Sequence variants of a minibinder against bacterial PyrR

The target was PyrR, a bifunctional bacterial protein that regulates the pyr operon and acts as a uracil phosphoribosyltransferase. The site comprised loops rich in aromatic residues and prolines, next to a helix bearing acidic side chains and a tyrosine.

Target sequence: MSVLLEVDQLMDKLEAGLQHLLAERNIEAPLVIGIRTGGVWVADILGRRLGIEEPFGELDISFYRDDFSRIGLNPKVTPSNLPFDTEGRDIILVDDVIMSGRTIRAAMNELFDYGRPASIILAALVDLDARELPIRPDVAGQSLTLKAGQRLKLRGPDPLRLEYQETEQ

Starting minibinder (83 residues): SIYERFPEFDKYFIRNVIVTLKKIYRLYVAEVRANGEEIDDDEVFDEIVSAGIEFFKKEFGIDSEEFRELVREAVRLVIREER

Predicted starting complex, target first:
Amino acid sequence: MSVLLEVDQLMDKLEAGLQHLLAERNIEAPLVIGIRTGGVWVADILGRRLGIEEPFGELDISFYRDDFSRIGLNPKVTPSNLPFDTEGRDIILVDDVIMSGRTIRAAMNELFDYGRPASIILAALVDLDARELPIRPDVAGQSLTLKAGQRLKLRGPDPLRLEYQETEQ
Amino acid sequence: SIYERFPEFDKYFIRNVIVTLKKIYRLYVAEVRANGEEIDDDEVFDEIVSAGIEFFKKEFGIDSEEFRELVREAVRLVIREER
């Protein structure tokens, strides 16, 4: 089992990887969008580090989760907030921890309701190499495997820290 | 366009309204079908408009006659696109 890096180290790796990829693809004006809740905290920091002056966007994926439970026409969710046009733009989509890929699938559905980006770069602090879908980040701070019955949780917003948790039996 | 008809609202806000109403519409249709019922076109419009106005009032404190008219136009657009 690999040792989990500190959040600051993960952020350094993520920033460097993104800078490389943006340069490689000649992307000069990307937008940053974070998946609530931890992804938003990471997106905020990442946007500042990358020198992106536009406000970051926030995605709520509740409507597209596989386990979404209907409550008639009275949903208990906060809508996404994208204070920019995504049509034809290059998007850095940010989550904190990616495991099965199901959150990312839901996030893609949500994002495409707002327009058609030119491209999407998927970034995460941690990739838990436990995917159930053909979805992996383009850039990750670290890839690692958890023990059975463990989860990894990002706590924040200040300070950000990653904690191991035991799943409920 | 709906954006030109409502210049008093920020265009990103209008987009948010449309996207939210699309989701409310999908929830409504899923509920009706889960109950084994058929979609009534007249009821769809009234129900989604009412739900949308309530949702934005509750979550954002927004309610005005201008906003209600925006919701009606946005629901017409959603029904056209989703059918």
């Amino acid at each position: 089992m690999s040792v989990l890096l500190e959040v600051d180290q993960l952020m350094d790796k993520l920033e460097a990887g993104l800078q490389h990829l943006l340069a490689e693809r000649n992307i000069e004006a990307p937008l940053v969008i974070g998946i609530r809740t931890g992804g938003v905290w990471v997106a905020d920091i990442l946007g500042r580090r990358l020198g992106i002056e536009e406000p970051f966007g926030e995605l709520d994926i509740s409507f597209y989760r596989d386990d979404f439970s209907r409550i008639g026409l009275n949903p208990k969710v906060t809508p996404s907030n994208l204070p920019f046009d995504t049509e034809g733009r290059d998007i850095i989509l940010v989550d904190d921890v990616i495991m099965s890929g199901r959150t990312i699938r839901a996030a893609m559905n949500e994002l495409f309701d707002y327009g058609r980006p030119a491209s999407i770069i998927l970034a995460a602090l941690v990739d838990l190499d436990a995917r159930e879908l053909p979805i992996r980040p383009d850039v990750a701070g670290q890839s690692l495997t958890l023990k059975a019955g463990q989860r990894l949780k990002l706590r924040g917003p200040d300070p950000l820290r990653l904690e191991y948790q035991e799943t409920e039996q | 366009s709906i954006y030109e008809r409502f210049p008093e609202f920020d265009k990103y806000f209008i987009r948010n309204v449309i996207v939210t109403l699309k989701k409310i519409y999908r929830l409504y249709v899923a509920e009706v079908r889960a109950n084994g019922e058929e979609i009534d076109d007249d009821e769809v419009f009234d129900e989604i408009v009412s739900a949308g106005i309530e949702f934005f009032k509750k979550e954002f404190g927004i309610d005005s006659e201008e906003f209600r008219e925006l919701v009606r136009e946005a629901v017409r657009l959603v029904i056209r696109e989703e059918r």

All structures and binding effects described here were computed, and experiments would be needed to confirm them.

Below, target residues are labelled as such, and all others belong to the binder. In the starting model, binder helix 1 placed Y12 against target P83, F84 and D85, R15 and V19 against target Y114, and L27 against target F63, F68 and P75. K23 formed salt bridges with target E110 and D113, and R26 with target D113. From helix 2, A51, F55 and F60 lay along the loop spanning target L73 to P79. Each mutant was compared with the parent sequence, meaning the best design up to that point, and only improvements were carried forward.

(1) With Y12F and L27D included, the binder was predicted to underperform the parent sequence. No reliable bound arrangement emerged. L27D put a carboxylate where leucine had lain among target F63, F68 and P75, and burying a charge there is probably costly. The hydroxyl of Y12 was removed at the same time, so neither change could be blamed alone.

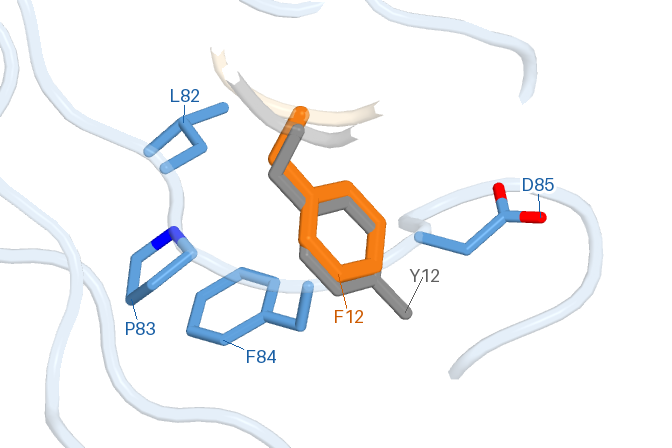
Y12F beside target P83, F84 and D85, with the old side chain in gray, the new one in orange and target residues in blue. The close-ups each come from a single predicted structure, whose polar contacts are dashed; only those that persist from model to model count as bonds in the text.

(2) The predicted affinity conferred by R15K roughly equalled that of the parent sequence. Lysine lay against target Y114, as arginine had, and added a hydrogen bond to its backbone. The binder shifted, gaining hydrogen bonds from N16 to target Y114 and from K23 to the backbone of target D60. K23 also lost its salt bridge with target D113, which may have offset these gains.

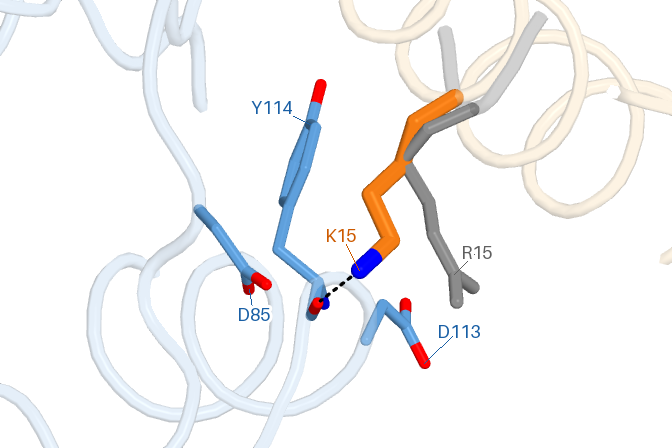
R15K near target D85, D113 and Y114.

(3) E31Q was computed against the parent sequence, and the outcome was essentially flat for binding. This helix 1 glutamate had only grazed target R70 and G72, and glutamine made no lasting contact. Its charge appeared to matter little at the edge of the site.

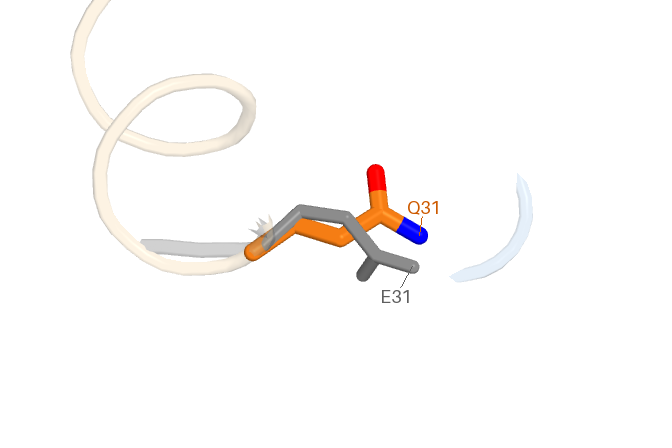
E31Q, with the old binder superposed on the new pose and no target residue near enough to draw.

(4) Carrying Y12F, V19A and F60Q, the binder was expected to fall short of the parent sequence. The complex could not be modelled with confidence. Alanine offered less surface than valine to target D113 and Y114, and a polar amide replaced the ring that had covered target P79. Either change, or Y12F, could have contributed.

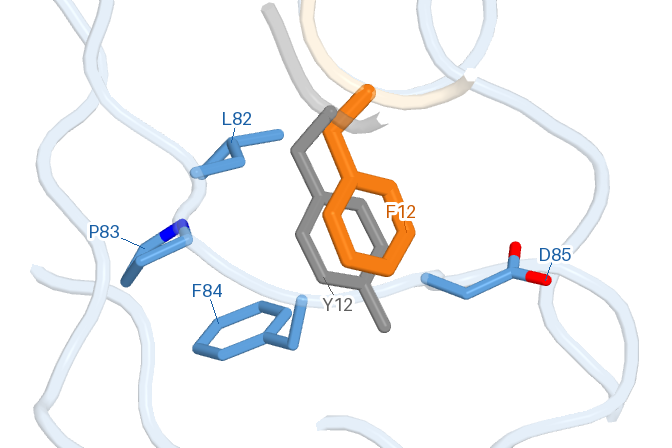
Y12F and the stretch from target L82 to D85.

(5) The modelled affinity conferred by V19M and L27W trailed that of the parent sequence. The binder's placement was too uncertain to assign contacts. Both changes enlarged helix 1 side chains that already touched PyrR, at target D113 and Y114 and around target F63 respectively, so crowding was a plausible cause.

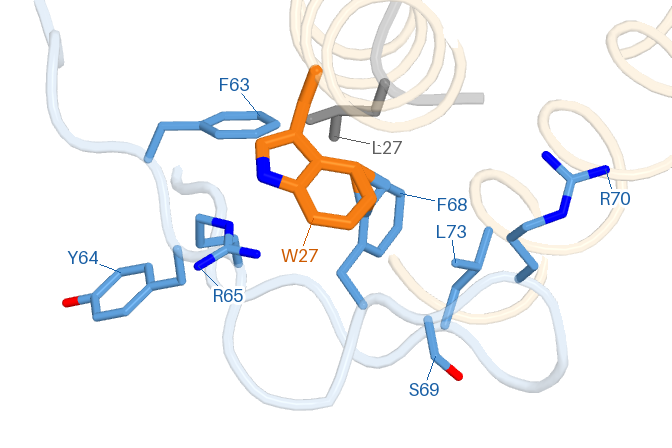
L27W among target F63, Y64, R65, F68 and L73.

(6) For R15K with F56Y, the computed outcome was positive for binding relative to the parent sequence. K15 again bonded to the backbone of target Y114, and the binder shifted with many of the same exchanges as in mutant 2. N16 additionally formed a hydrogen bond to target N81, while Y28 left target L73. On helix 2, Y56 just reached target P79, whereas phenylalanine had made no stable contact. Because R15K alone had been neutral, the gain seemed to require F56Y, by itself or in combination. Both changes were carried forward.

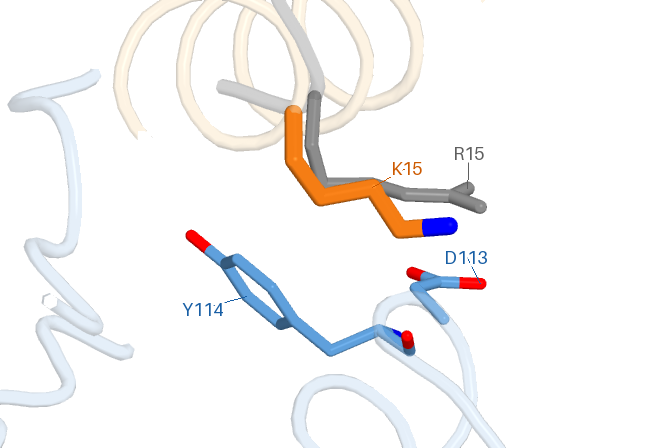
R15K beside target D113 and Y114.

(7) With F55V included, the binder was predicted to outbind the parent sequence by a wide margin. Phenylalanine had rested on target V77 and P79. Valine kept only the contact with the proline, and neighbouring Y56 now settled firmly against that ring too. The smaller side chain probably let helix 2 fit the loop better, even though it offered less hydrophobic surface. F55V was retained.

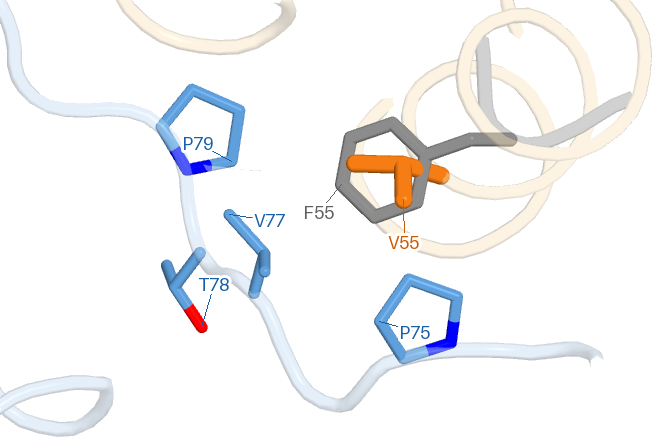
F55V facing target P75, V77, T78 and P79.

(8) The expected affinity conferred by L27I, Y56L and E59S was about level with that of the parent sequence. Isoleucine preserved the contact with target F63, L56 replaced tyrosine against target P79, and S59 engaged that proline more fully than glutamate had. These similar contacts suggested that position 56 did not strictly need an aromatic ring.

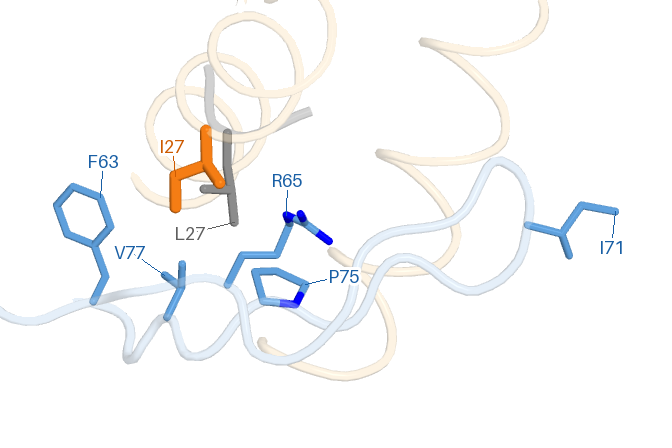
L27I near target F63, R65, P75 and V77.

(9) N16S and K23Y were computed against the parent sequence, with a negative outcome for binding. N16 had hydrogen-bonded to target N81, Y114 and the backbone of target L82, whereas serine reached only the backbone of target S80. Y23 stayed against target F63 but lost lysine's salt bridge to target E110 and its bonds to the backbone of target D60 and T78. Either set of polar losses could have explained the decline.

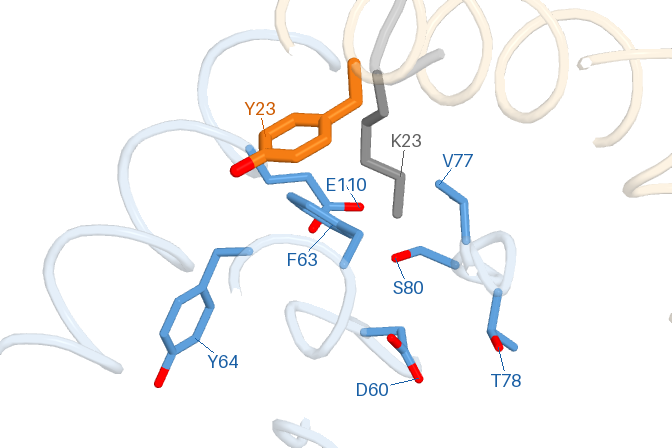
K23Y among target D60, F63, T78 and E110.

(10) Bearing V19L and A34G, the binder was predicted to fall far below the parent sequence. Leucine still met target D113 and Y114, but K23 lost its backbone hydrogen bond to target D60 and its close fit against target E110. The longer side chain may have displaced helix 1. Position 34 had no steady partner before or after, although glycine could have destabilized the helix.

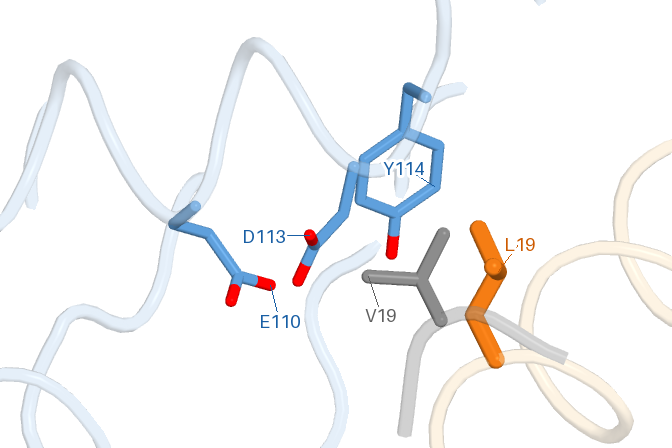
V19L facing target E110, D113 and Y114.

(11) The predicted affinity conferred by K15M, I48V and F60L exceeded that of the parent sequence. Methionine gave up the backbone hydrogen bond to target Y114 but lay against both that residue and target L82, a greasy surface that plausibly suited an uncharged chain. Position 48 remained outside the interface, and L60 touched target P79 more lightly than phenylalanine had. The changes were not tested separately, and all three were carried forward.

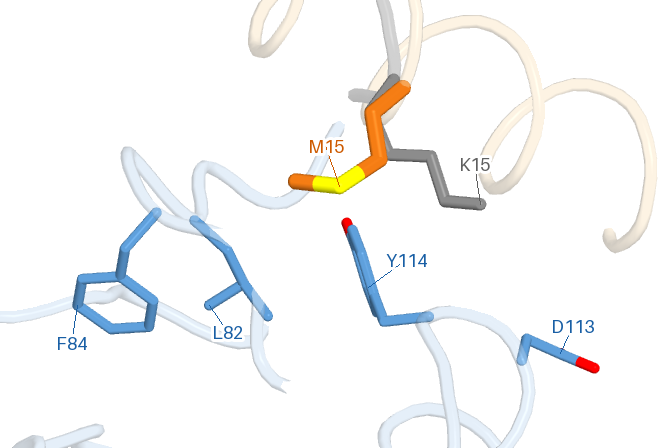
K15M near target L82, F84 and Y114.

(12) For M15K, N16A and A51F, the computed comparison with the parent sequence was unfavorable for binding. Lysine recovered its backbone bond to target Y114 but lost target L82. Alanine could not make the hydrogen bonds that N16 had formed with target Y114 and the backbone of target L82. F51 kept target P75 and traded target L73 for target F68, which L27 no longer reached. Lost hydrogen bonds and disturbed packing may both have played a part.

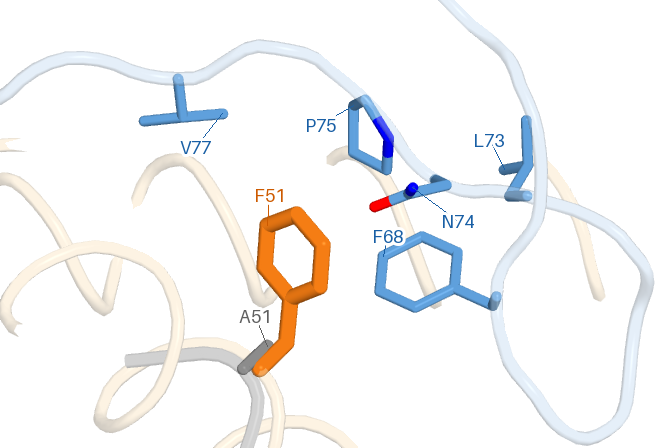
A51F among target F68, L73, P75 and V77.

(13) With Y12V and V19Y present, the binder was expected to underperform the parent sequence severely. V12 kept target F84 and D85 but no longer covered target P83. Y19 extended to target S80 and hydrogen-bonded to target E110, while N16 moved from target Y114 to target S80 and K23 lost its packing against target E110. The bulky ring may have gained its contacts at the expense of more useful ones, though the shortened residue 12 could also have been responsible.

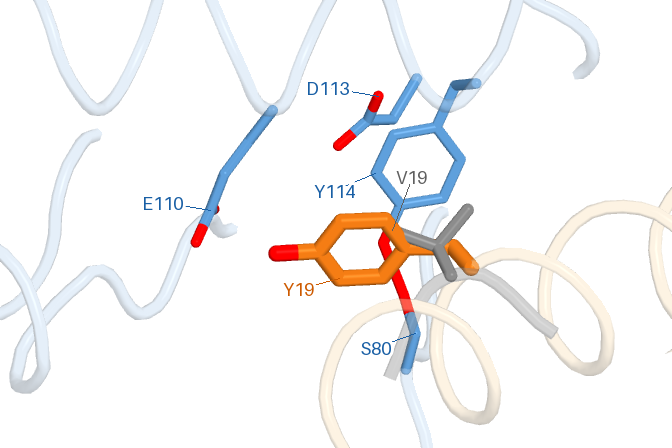
V19Y beside target S80, E110, D113 and Y114.

(14) The modelled affinity conferred by Y12H and I24V approximately matched that of the parent sequence. The histidine ring stayed on target P83 and F84 but lost target D85, and M15 slipped off target L82. V24 rested against target P75 and V77, where isoleucine had only brushed the latter. Gains and losses may have cancelled.

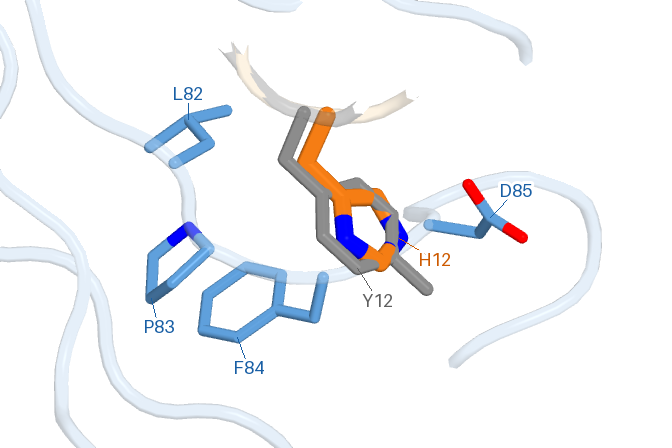
Y12H alongside target P83, F84 and D85.

(15) Y28V was computed against the parent sequence, and binding was largely unchanged. Y28 had left target L73 in mutant 6, and neither it nor valine held a persistent contact here, consistent with a tolerant position.

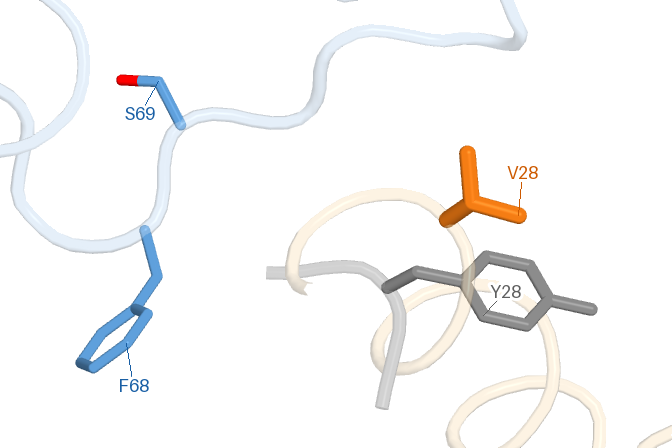
Y28V near target F68 and S69.

(16) With N35R included, the binder was predicted to track the parent sequence closely. Asparagine had lacked a stable partner, and arginine brought a positive charge near target R70. Any repulsion was apparently small, perhaps because water screened it.

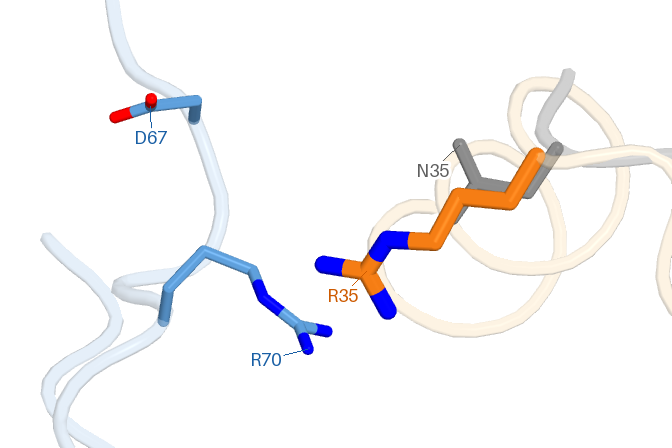
N35R near target D67 and R70.

(17) The computed affinity conferred by E31Q, now in a different background, was on a par with that of the parent sequence. A glancing contact with target R65 gave way to an equally faint one with target F68. As in mutant 3, the position appeared peripheral.

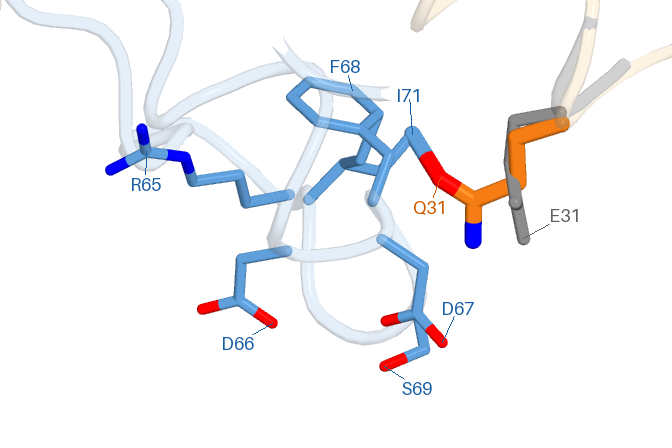
E31Q beside target R65, D66, D67 and F68.

The best design overall was mutant 11, which differed from the start by R15M, I48V, F55V, F56Y and F60L. It was predicted to bind far better than the starting minibinder, and its interface was modelled with confidence.

Final sequence: SIYERFPEFDKYFIMNVIVTLKKIYRLYVAEVRANGEEIDDDEVFDEVVSAGIEVYKKELGIDSEEFRELVREAVRLVIREER

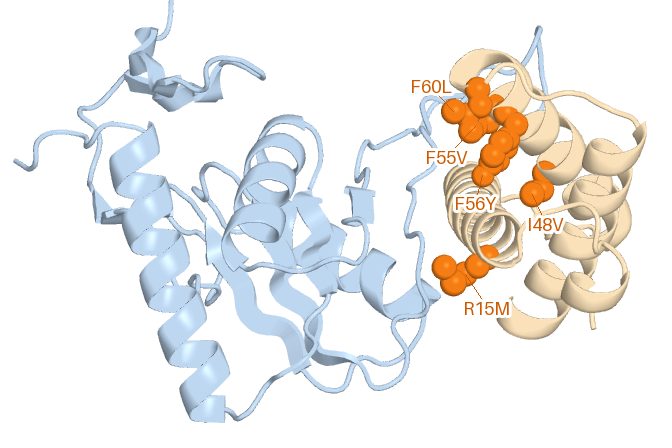
The final complex, with PyrR in pale blue, the binder in pale orange and the side chains that differ from the start as orange spheres.

Taken together, the predictions favored a binder whose helix 1 carried most of the interface. Its packing positions suited a ring at 12 over target P83 and F84, methionine at 15 against target L82 and Y114, a compact valine at 19 against target D113 and Y114, and leucine or isoleucine at 27 beside target F63. Its polar positions suited asparagine at 16, bonding to target Y114 and the backbone of target L82, and positive charges at 23 and 26 opposite target E110 and D113. On helix 2, the clearest preference was for valine over phenylalanine at 55, with tyrosine or leucine at 56 sharing target P79.

The predictions disfavored mutants that resized V19, put a charge or a large ring at 27, or removed the polar groups of N16 or K23. Each of these changes came with others, so their individual costs remained inferences. Changes at the outlying positions 28, 31 and 35 offered no predicted benefit.